Designing a minibinder for the lumazine-binding protein of Sandaracinus amylolyticus

Target sequence: MDDHDTIRDLVETYFDGLFHGDTNRLRHTFHAGARLTGVVRGARSERGFDEYLAVVANRRSPESLGEARAMRITAVEIIGDVAVVRTRVAMLGFDYVDVLSLARHEGRWSIVHKLFTHVGS

Starting binder: DSEYVIGLVVYSARLAGMSYEDALELKEKLKQAAEKLAEKGELSEENIVAAAIKLMKEVFGMTDEQIEEFKRQYAEMRKNDKAPSDLLEN

This is the structural model for those sequences.
């Protein structure tokens, strides 16, 4: 499987983690030291990965509320051992765009940073 | 910000028992209502929520009990909006 297929599979696992509220799947896709940054309505927030997992664990999942899985990759760019993936995710009342930064460390791809915002739907 | 208020309304309506399909329609109707309110200079959180409650009753057939649950959920989310990352993050 080439890097493009590996990265797409990784991001699809991230979407499954979001949809199911599955922190174990999310843990398999992110680097443990990853950071998450949101810029929404002119406000900036930042949290570490463990704090993010607590957010996911403490809310109702889209699946539990009967939502359709409305999540897709919109762009992938691979630059050697780093990659950028853009996503579109509609869940829990909002539309999101992710800009995911990925890195390959010791032969393994992971998300090292998630930058997100809301978009108009 | 009307997009943010609409998102909270839709999420609260889902927690109050509105179906996913109805919530998608509510979201679209609220966007249209917000545009009309803005054209009149009447855009506000209060007016968006009032429009939502009217739609819940008149279009989506929600019971008074469900609407009270919506109000409770919405109020709770507005309190938690002091830490918006919990409500704003996928």
């Amino acid at each position: 499987m080439d890097d493009h297929d590996t990265i797409r599979d990784l991001v699809e696992t991230y979407f499954d983690g979001l949809f199911h509220g599955d922190t174990n799947r999310l843990r398999h896709t992110f680097h443990a030291g990853a950071r998450l940054t949101g810029v929404v309505r002119g406000a900036r927030s930042e949290r570490g990965f463990d704090e993010y997992l607590a957010v996911v664990a403490n809310r109702r999942s889209p699946e539990s509320l009967g939502e359709a899985r409305a999540m897709r990759i919109t762009a992938v760019e691979i630059i050697g051992d780093v990659a950028v993936v853009r996503t579109r995710v509609a869940m829990l009342g909002f539309d999101y765009v992710d800009v995911l930064s990925l890195a390959r460390h010791e032969g393994r791809w992971s998300i090292v940073h998630k930058l997100f915002t809301h978009v108009g739907s | 910000d009307s997009e943010y208020v609409i998102g909270l309304v839709v999420y609260s309506a889902r927690l109050a028992g509105m179906s996913y399909e109805d919530a998608l329609e509510l979201k679209e109707k609220l966007k249209q209502a917000a545009e009309k309110l803005a054209e009149k200079g009447e855009l506000s959180e209060e007016n968006i929520v009032a429009a939502a409650i009217k739609l819940m009753k008149e279009v989506f057939g929600m019971t008074d009990e469900q609407i009270e649950e919506f109000k409770r959920q919405y109020a709770e989310m507005r309190k938690n909006d002091k830490a918006p990352s919990d409500l704003l993050e996928n």

Every structure and binding outcome here is computed; none comes from experiment.

Binder Arg14 touches target Leu65, Asp86 pairs with target Arg47, and Leu88 rests against target Val40, Phe94 and His118. Should we expect R14F, D86V and L88T to boost binding? No, expect a steep decline. No reliable pose emerges; losing a salt bridge and hydrophobic packing together may be responsible.

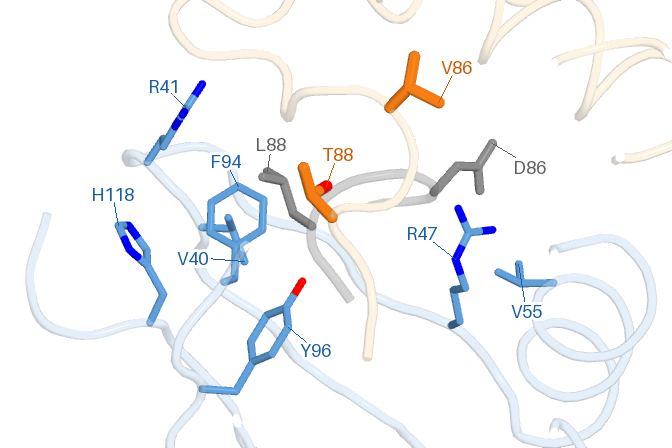
L88T and D86V near target Val40, Arg47 and Phe94, with old side chains gray, new ones orange and target residues blue. Here and below, any dashes link polar atoms that lie close in one sampled model; the text goes by what most predictions agree on, which may be fewer bonds.

Binder Tyr4 lies against target Arg41 and Phe94, while Ser85 and Asp86 engage target Arg47. Should the combination Y4F, S85N and D86E be avoided? Yes, predicted binding drops. The pose is uncertain, but even conservative substitutions may misalign polar contacts.

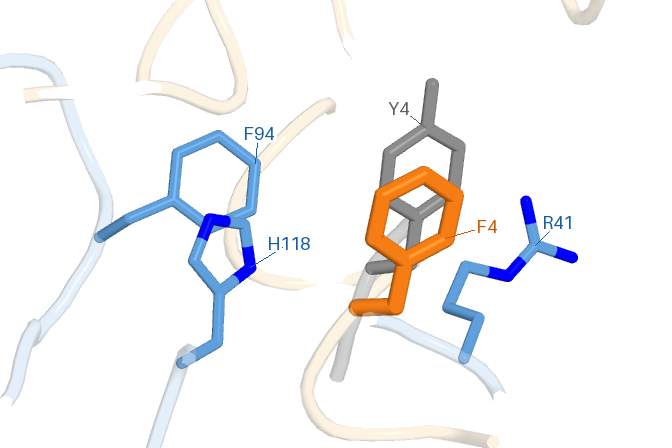
Y4F beside target Arg41, Phe94 and His118.

Does the binder attach better after Y4E, R14A and L15I, which replace the same tyrosine and arginine and a leucine grazing target Arg60 and Leu65? No, it is predicted to attach less well. New contacts are unclear, though lost packing is a plausible cause.

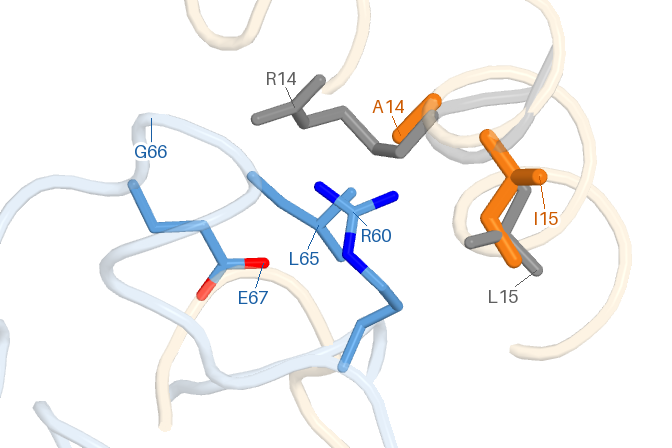
R14A and L15I overlaid on the earlier pose, near target Arg60 and Leu65.

Binder Lys27 pairs with target Asp95, and Glu89 with target Arg47. Should K27I, L88R and E89I boost binding? No, expect a decline, with no dependable pose. Removing both salt bridges and putting charge against a hydrophobic patch probably hurts.

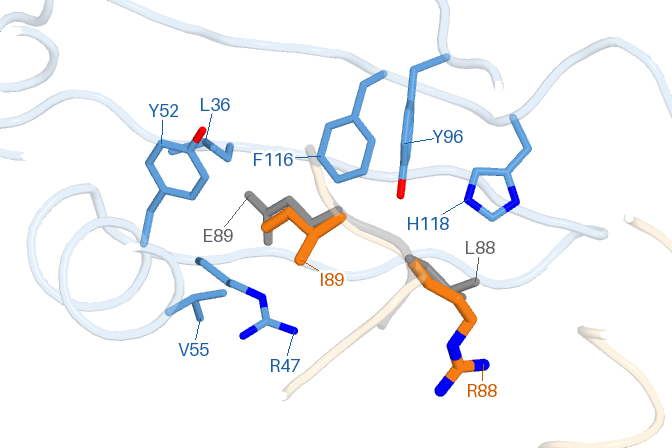
E89I and L88R near target Arg47, Tyr52 and His118.

The binder's terminal Asn90 hydrogen-bonds to target Tyr52, Asp98 and Lys114. Should N90Q with K27Y and E89L be avoided? Yes, predicted binding drops sharply. This candidate cannot be placed reliably, but it sacrifices the same salt bridges, and glutamine may be too long.

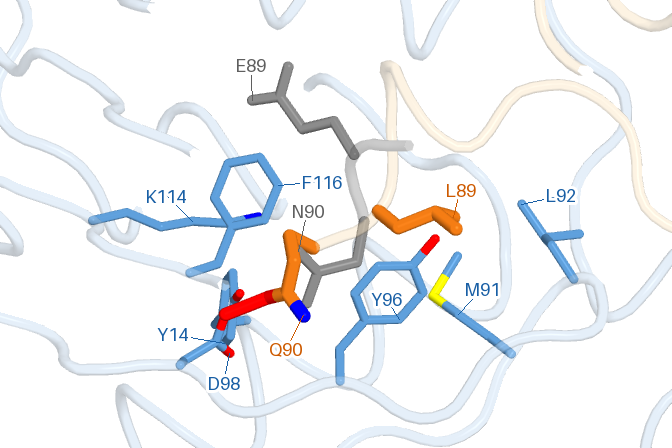
N90Q and E89L near target Tyr96, Asp98 and Lys114.

Binder Gly7 skims target Gly93 and Phe94. Is attachment better after G7L, D86N and N90W? No, it is predicted to be much weaker. With the pose unresolved, crowding and a lost negative charge are only suspects.

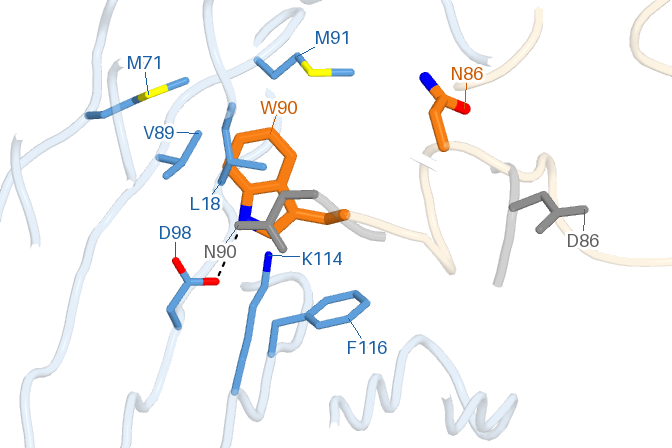
N90W and D86N, with target Val89, Met91 and Asp98.

Binder Glu3 brushes target Phe94, Gly120 and Ser121. Should we expect a boost from E3V plus E89D and N90T at the polar tip? Yes, a boost is predicted, and this becomes the working design. Val3 meets target Gly120. Asp89 keeps the bridge to target Arg47 and adds one to Lys114. Thr90 hydrogen-bonds to target Tyr14, Asp98 and Lys114 and nestles against Val89. Although binder Leu88 leaves target Val40, compact polar residues may fit the tip better.

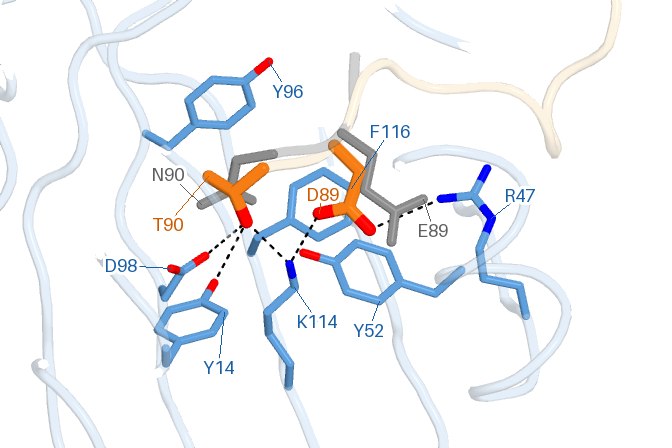
N90T and E89D among target Tyr14, Arg47, Asp98 and Lys114.

Binder Arg14 hydrogen-bonds to the backbone of target Leu65; binder Leu26 and Ala83 make no lasting target contact. Should R14Q, L26F and A83L be avoided? No, predicted binding improves, and all are kept. Gln14 hydrogen-bonds to target Glu67, and binder Tyr20 gains contact with target Gly66. Phe26 and Leu83 stay off the interface, so any contribution from them is presumably indirect.

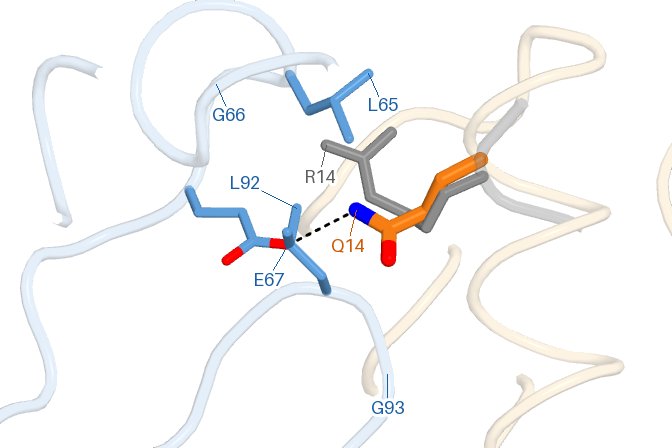
R14Q beside target Leu65 and Glu67.

Binder Asp81 grazes target Arg41, Pro84 has no regular partner, and Leu87's backbone bonds to target Tyr96. Does the binder attach better after D81N, P84E and L87K? No, modelled attachment is far poorer, without a trustworthy pose. Lysine may be unwelcome beside the target's aromatic rings.

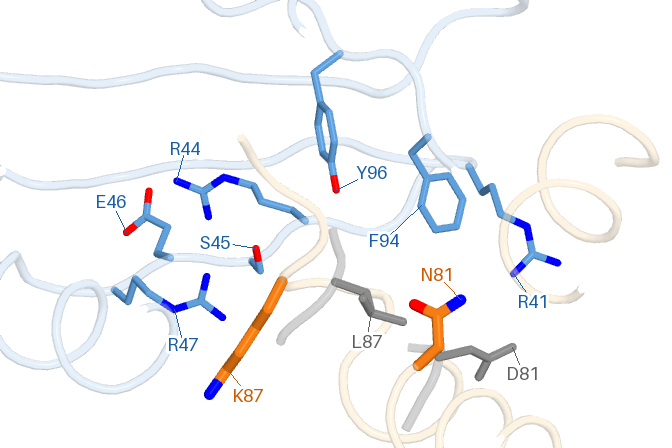
L87K and D81N overlaid on the earlier pose, near target Arg41, Phe94 and Tyr96.

Binder Tyr20 covers the target loop from Gly66 to Ala68. Should Y20A with G7I boost binding? No, expect a large decline. The placement is uncertain; alanine may leave that loop uncovered, or isoleucine may crowd the space glycine left.

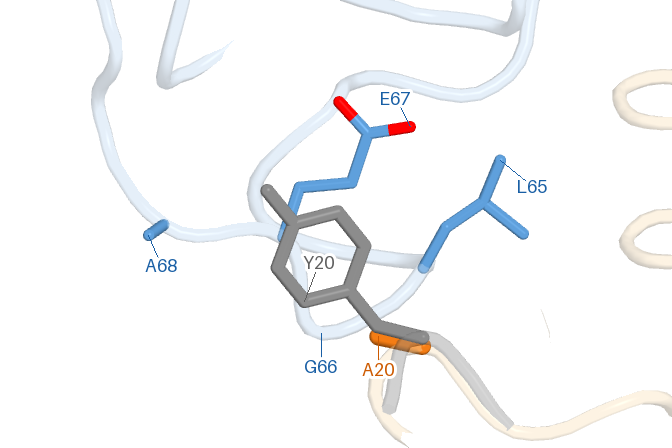
Y20A overlaid on the earlier pose, beside target Gly66, Glu67 and Ala68.

In the working design, Tyr11 contacts target Leu65 and Leu92, Asp86 skims target Val55 and Arg59, and Leu88 again meets target Val40. Should Y11F, D86E and L88A be avoided? Yes, predicted binding falls steeply. No pose is convincing, but shrinking Leu88 plausibly costs hydrophobic packing.

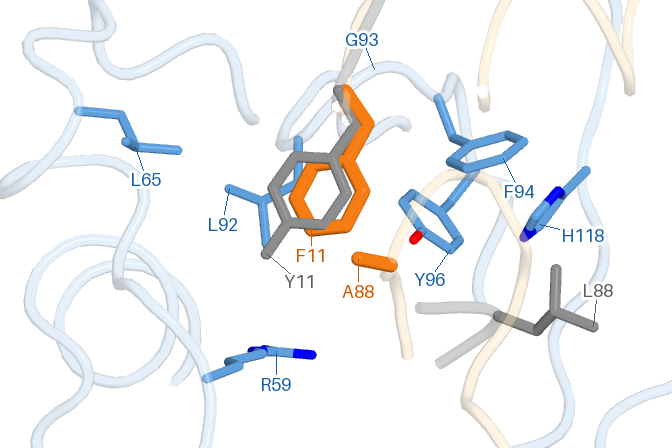
Y11F and L88A overlaid on the earlier pose, near target Leu65, Leu92 and Phe94.

Binder Asp1 lightly touches target Arg41, as Lys31 does target Ser121. Is attachment better after D1P, Y20H and K31Q? No, it is predicted to be far worse. Pro1 has no stable partner, His20 lies against target Gly66 and Glu67 and bonds to Ala68's backbone, and Gln31 bonds to target Ser121. These contacts do not explain the loss.

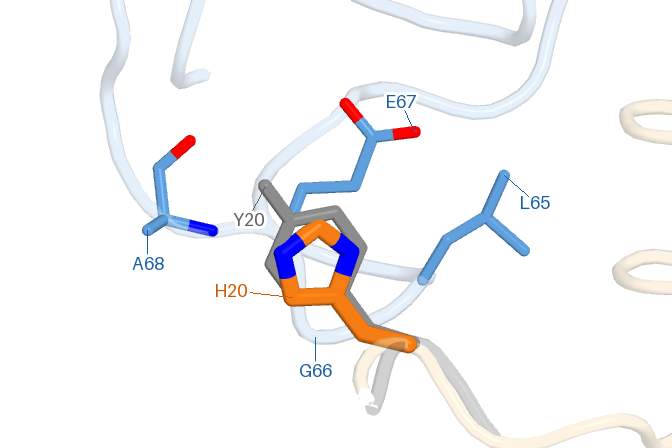
Y20H against target Gly66, Glu67 and Ala68.

Should we expect a boost from G7A, K31N and L88Y, at positions touching target Phe94, Ser121 and Val40 respectively? No, expect a decline. Ala7 and Tyr88 both press against target Phe94, and Asn31 bonds to target Ser121. The added contacts leave the decline unexplained, though extra bulk could strain the fit.

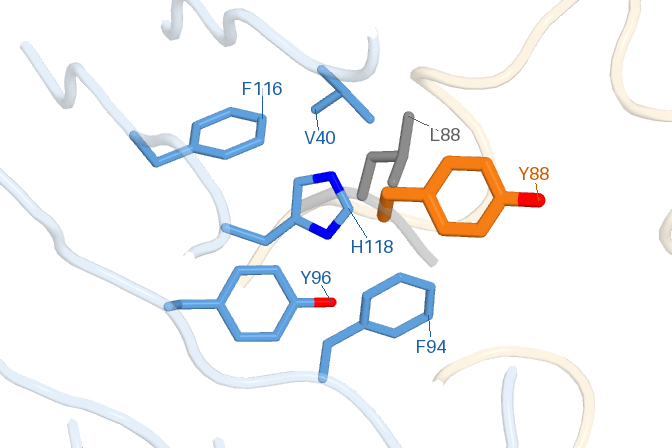
L88Y near target Val40, Phe94 and His118.

Neither Met56 nor Pro84 of the binder consistently touches the target. Should M56L and P84F be avoided? No, predicted binding rises greatly, and both join the working design. Leu56 remains off the interface, and Phe84 only brushes target Arg41 and Phe94. Binder Tyr4 gains packing with target Val40 and hydrogen bonds to His118 and Arg41's backbone. Meanwhile, binder Tyr4 and Leu8 leave target Phe94, and Asp89 loses its bridge to target Lys114. Replacing a rigid helical proline may let the interface resettle, but neither substitution is tested alone.

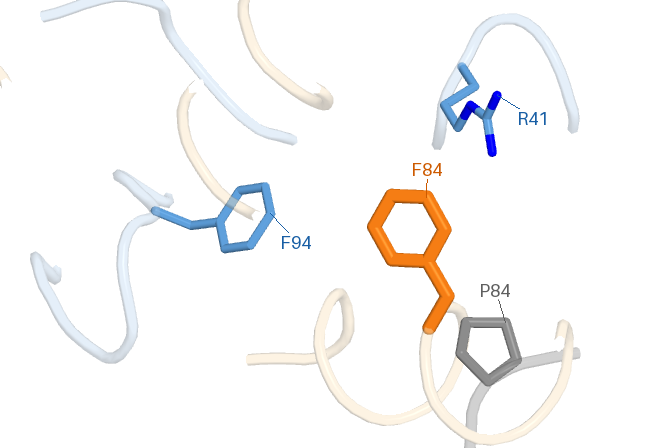
P84F near target Arg41 and Phe94, with the old binder overlaid on the new pose.

Binder Asp1 now lacks a partner, Arg78 sits near the likewise positive target Arg41, and Ser85 grazes target Arg47. Does the binder attach better after D1Q, R78M and S85E? Yes, better attachment is predicted, and all carry forward. Gln1 and Met78 make no lasting contact, Glu85 only grazes target Arg47, and binder Phe84 settles against target Arg41. Relief of charge repulsion is a likely contributor.

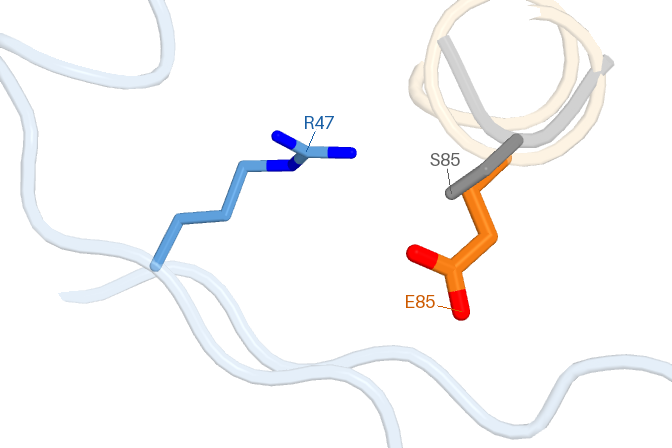
S85E beside target Arg47.

Binder Leu15 skims target Arg60 and Leu65, and Asp86 now pairs with target Arg47. Should L15I and D86E boost binding? No, expect about the same, so the working design stands. Ile15 contacts target Arg60, and binder Lys82 is no longer close to target Arg47, but Glu86 lacks the salt bridge. Gains and losses may cancel.

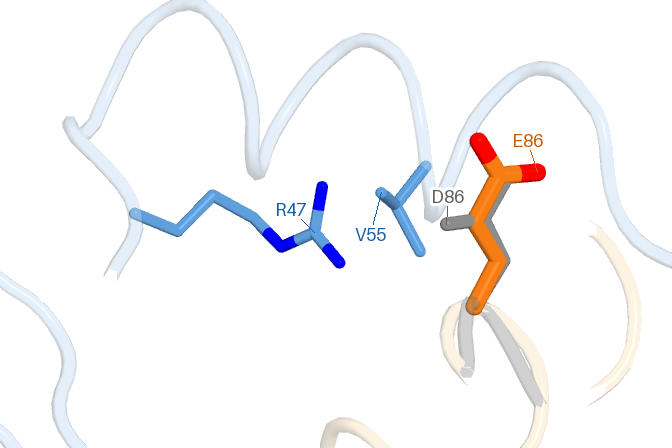
D86E near target Arg47 and Val55.

The best design, predicted to bind far better than the start, carries D1Q, E3V, R14Q, L26F, M56L, R78M, A83L, P84F, S85E, E89D and N90T.

Its sequence: QSVYVIGLVVYSAQLAGMSYEDALEFKEKLKQAAEKLAEKGELSEENIVAAAIKLLKEVFGMTDEQIEEFKRQYAEMMKNDKLFEDLLDT

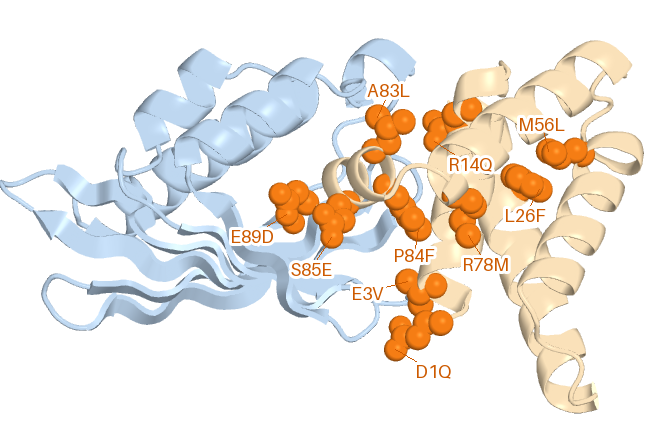
The final complex, with the target pale blue, the binder pale orange and substituted side chains as orange spheres.

The predictions favor an interface built around the binder's C-terminus, although grouped substitutions leave individual contributions uncertain. Short acidic residues at 86 and 89 pair with target Arg47. Leucines at 87 and 88 cover target Val40, Leu92, Phe94 and His118, and a compact polar threonine at 90 reaches target Asp98.

Elsewhere they favor tyrosines at binder positions 4, 11 and 20, against target His118, Leu92 and the Gly66 loop respectively. Gln14 supplies a hydrogen bond to target Glu67, and Lys27 a salt bridge to target Asp95. Near target Arg41, they favor phenylalanine at binder position 84 and a neutral residue at 78. They disfavor combinations that enlarge binder Gly7 or residue 90, remove the charges at 27, 86 or 89, or replace Tyr20, Leu87 or Leu88.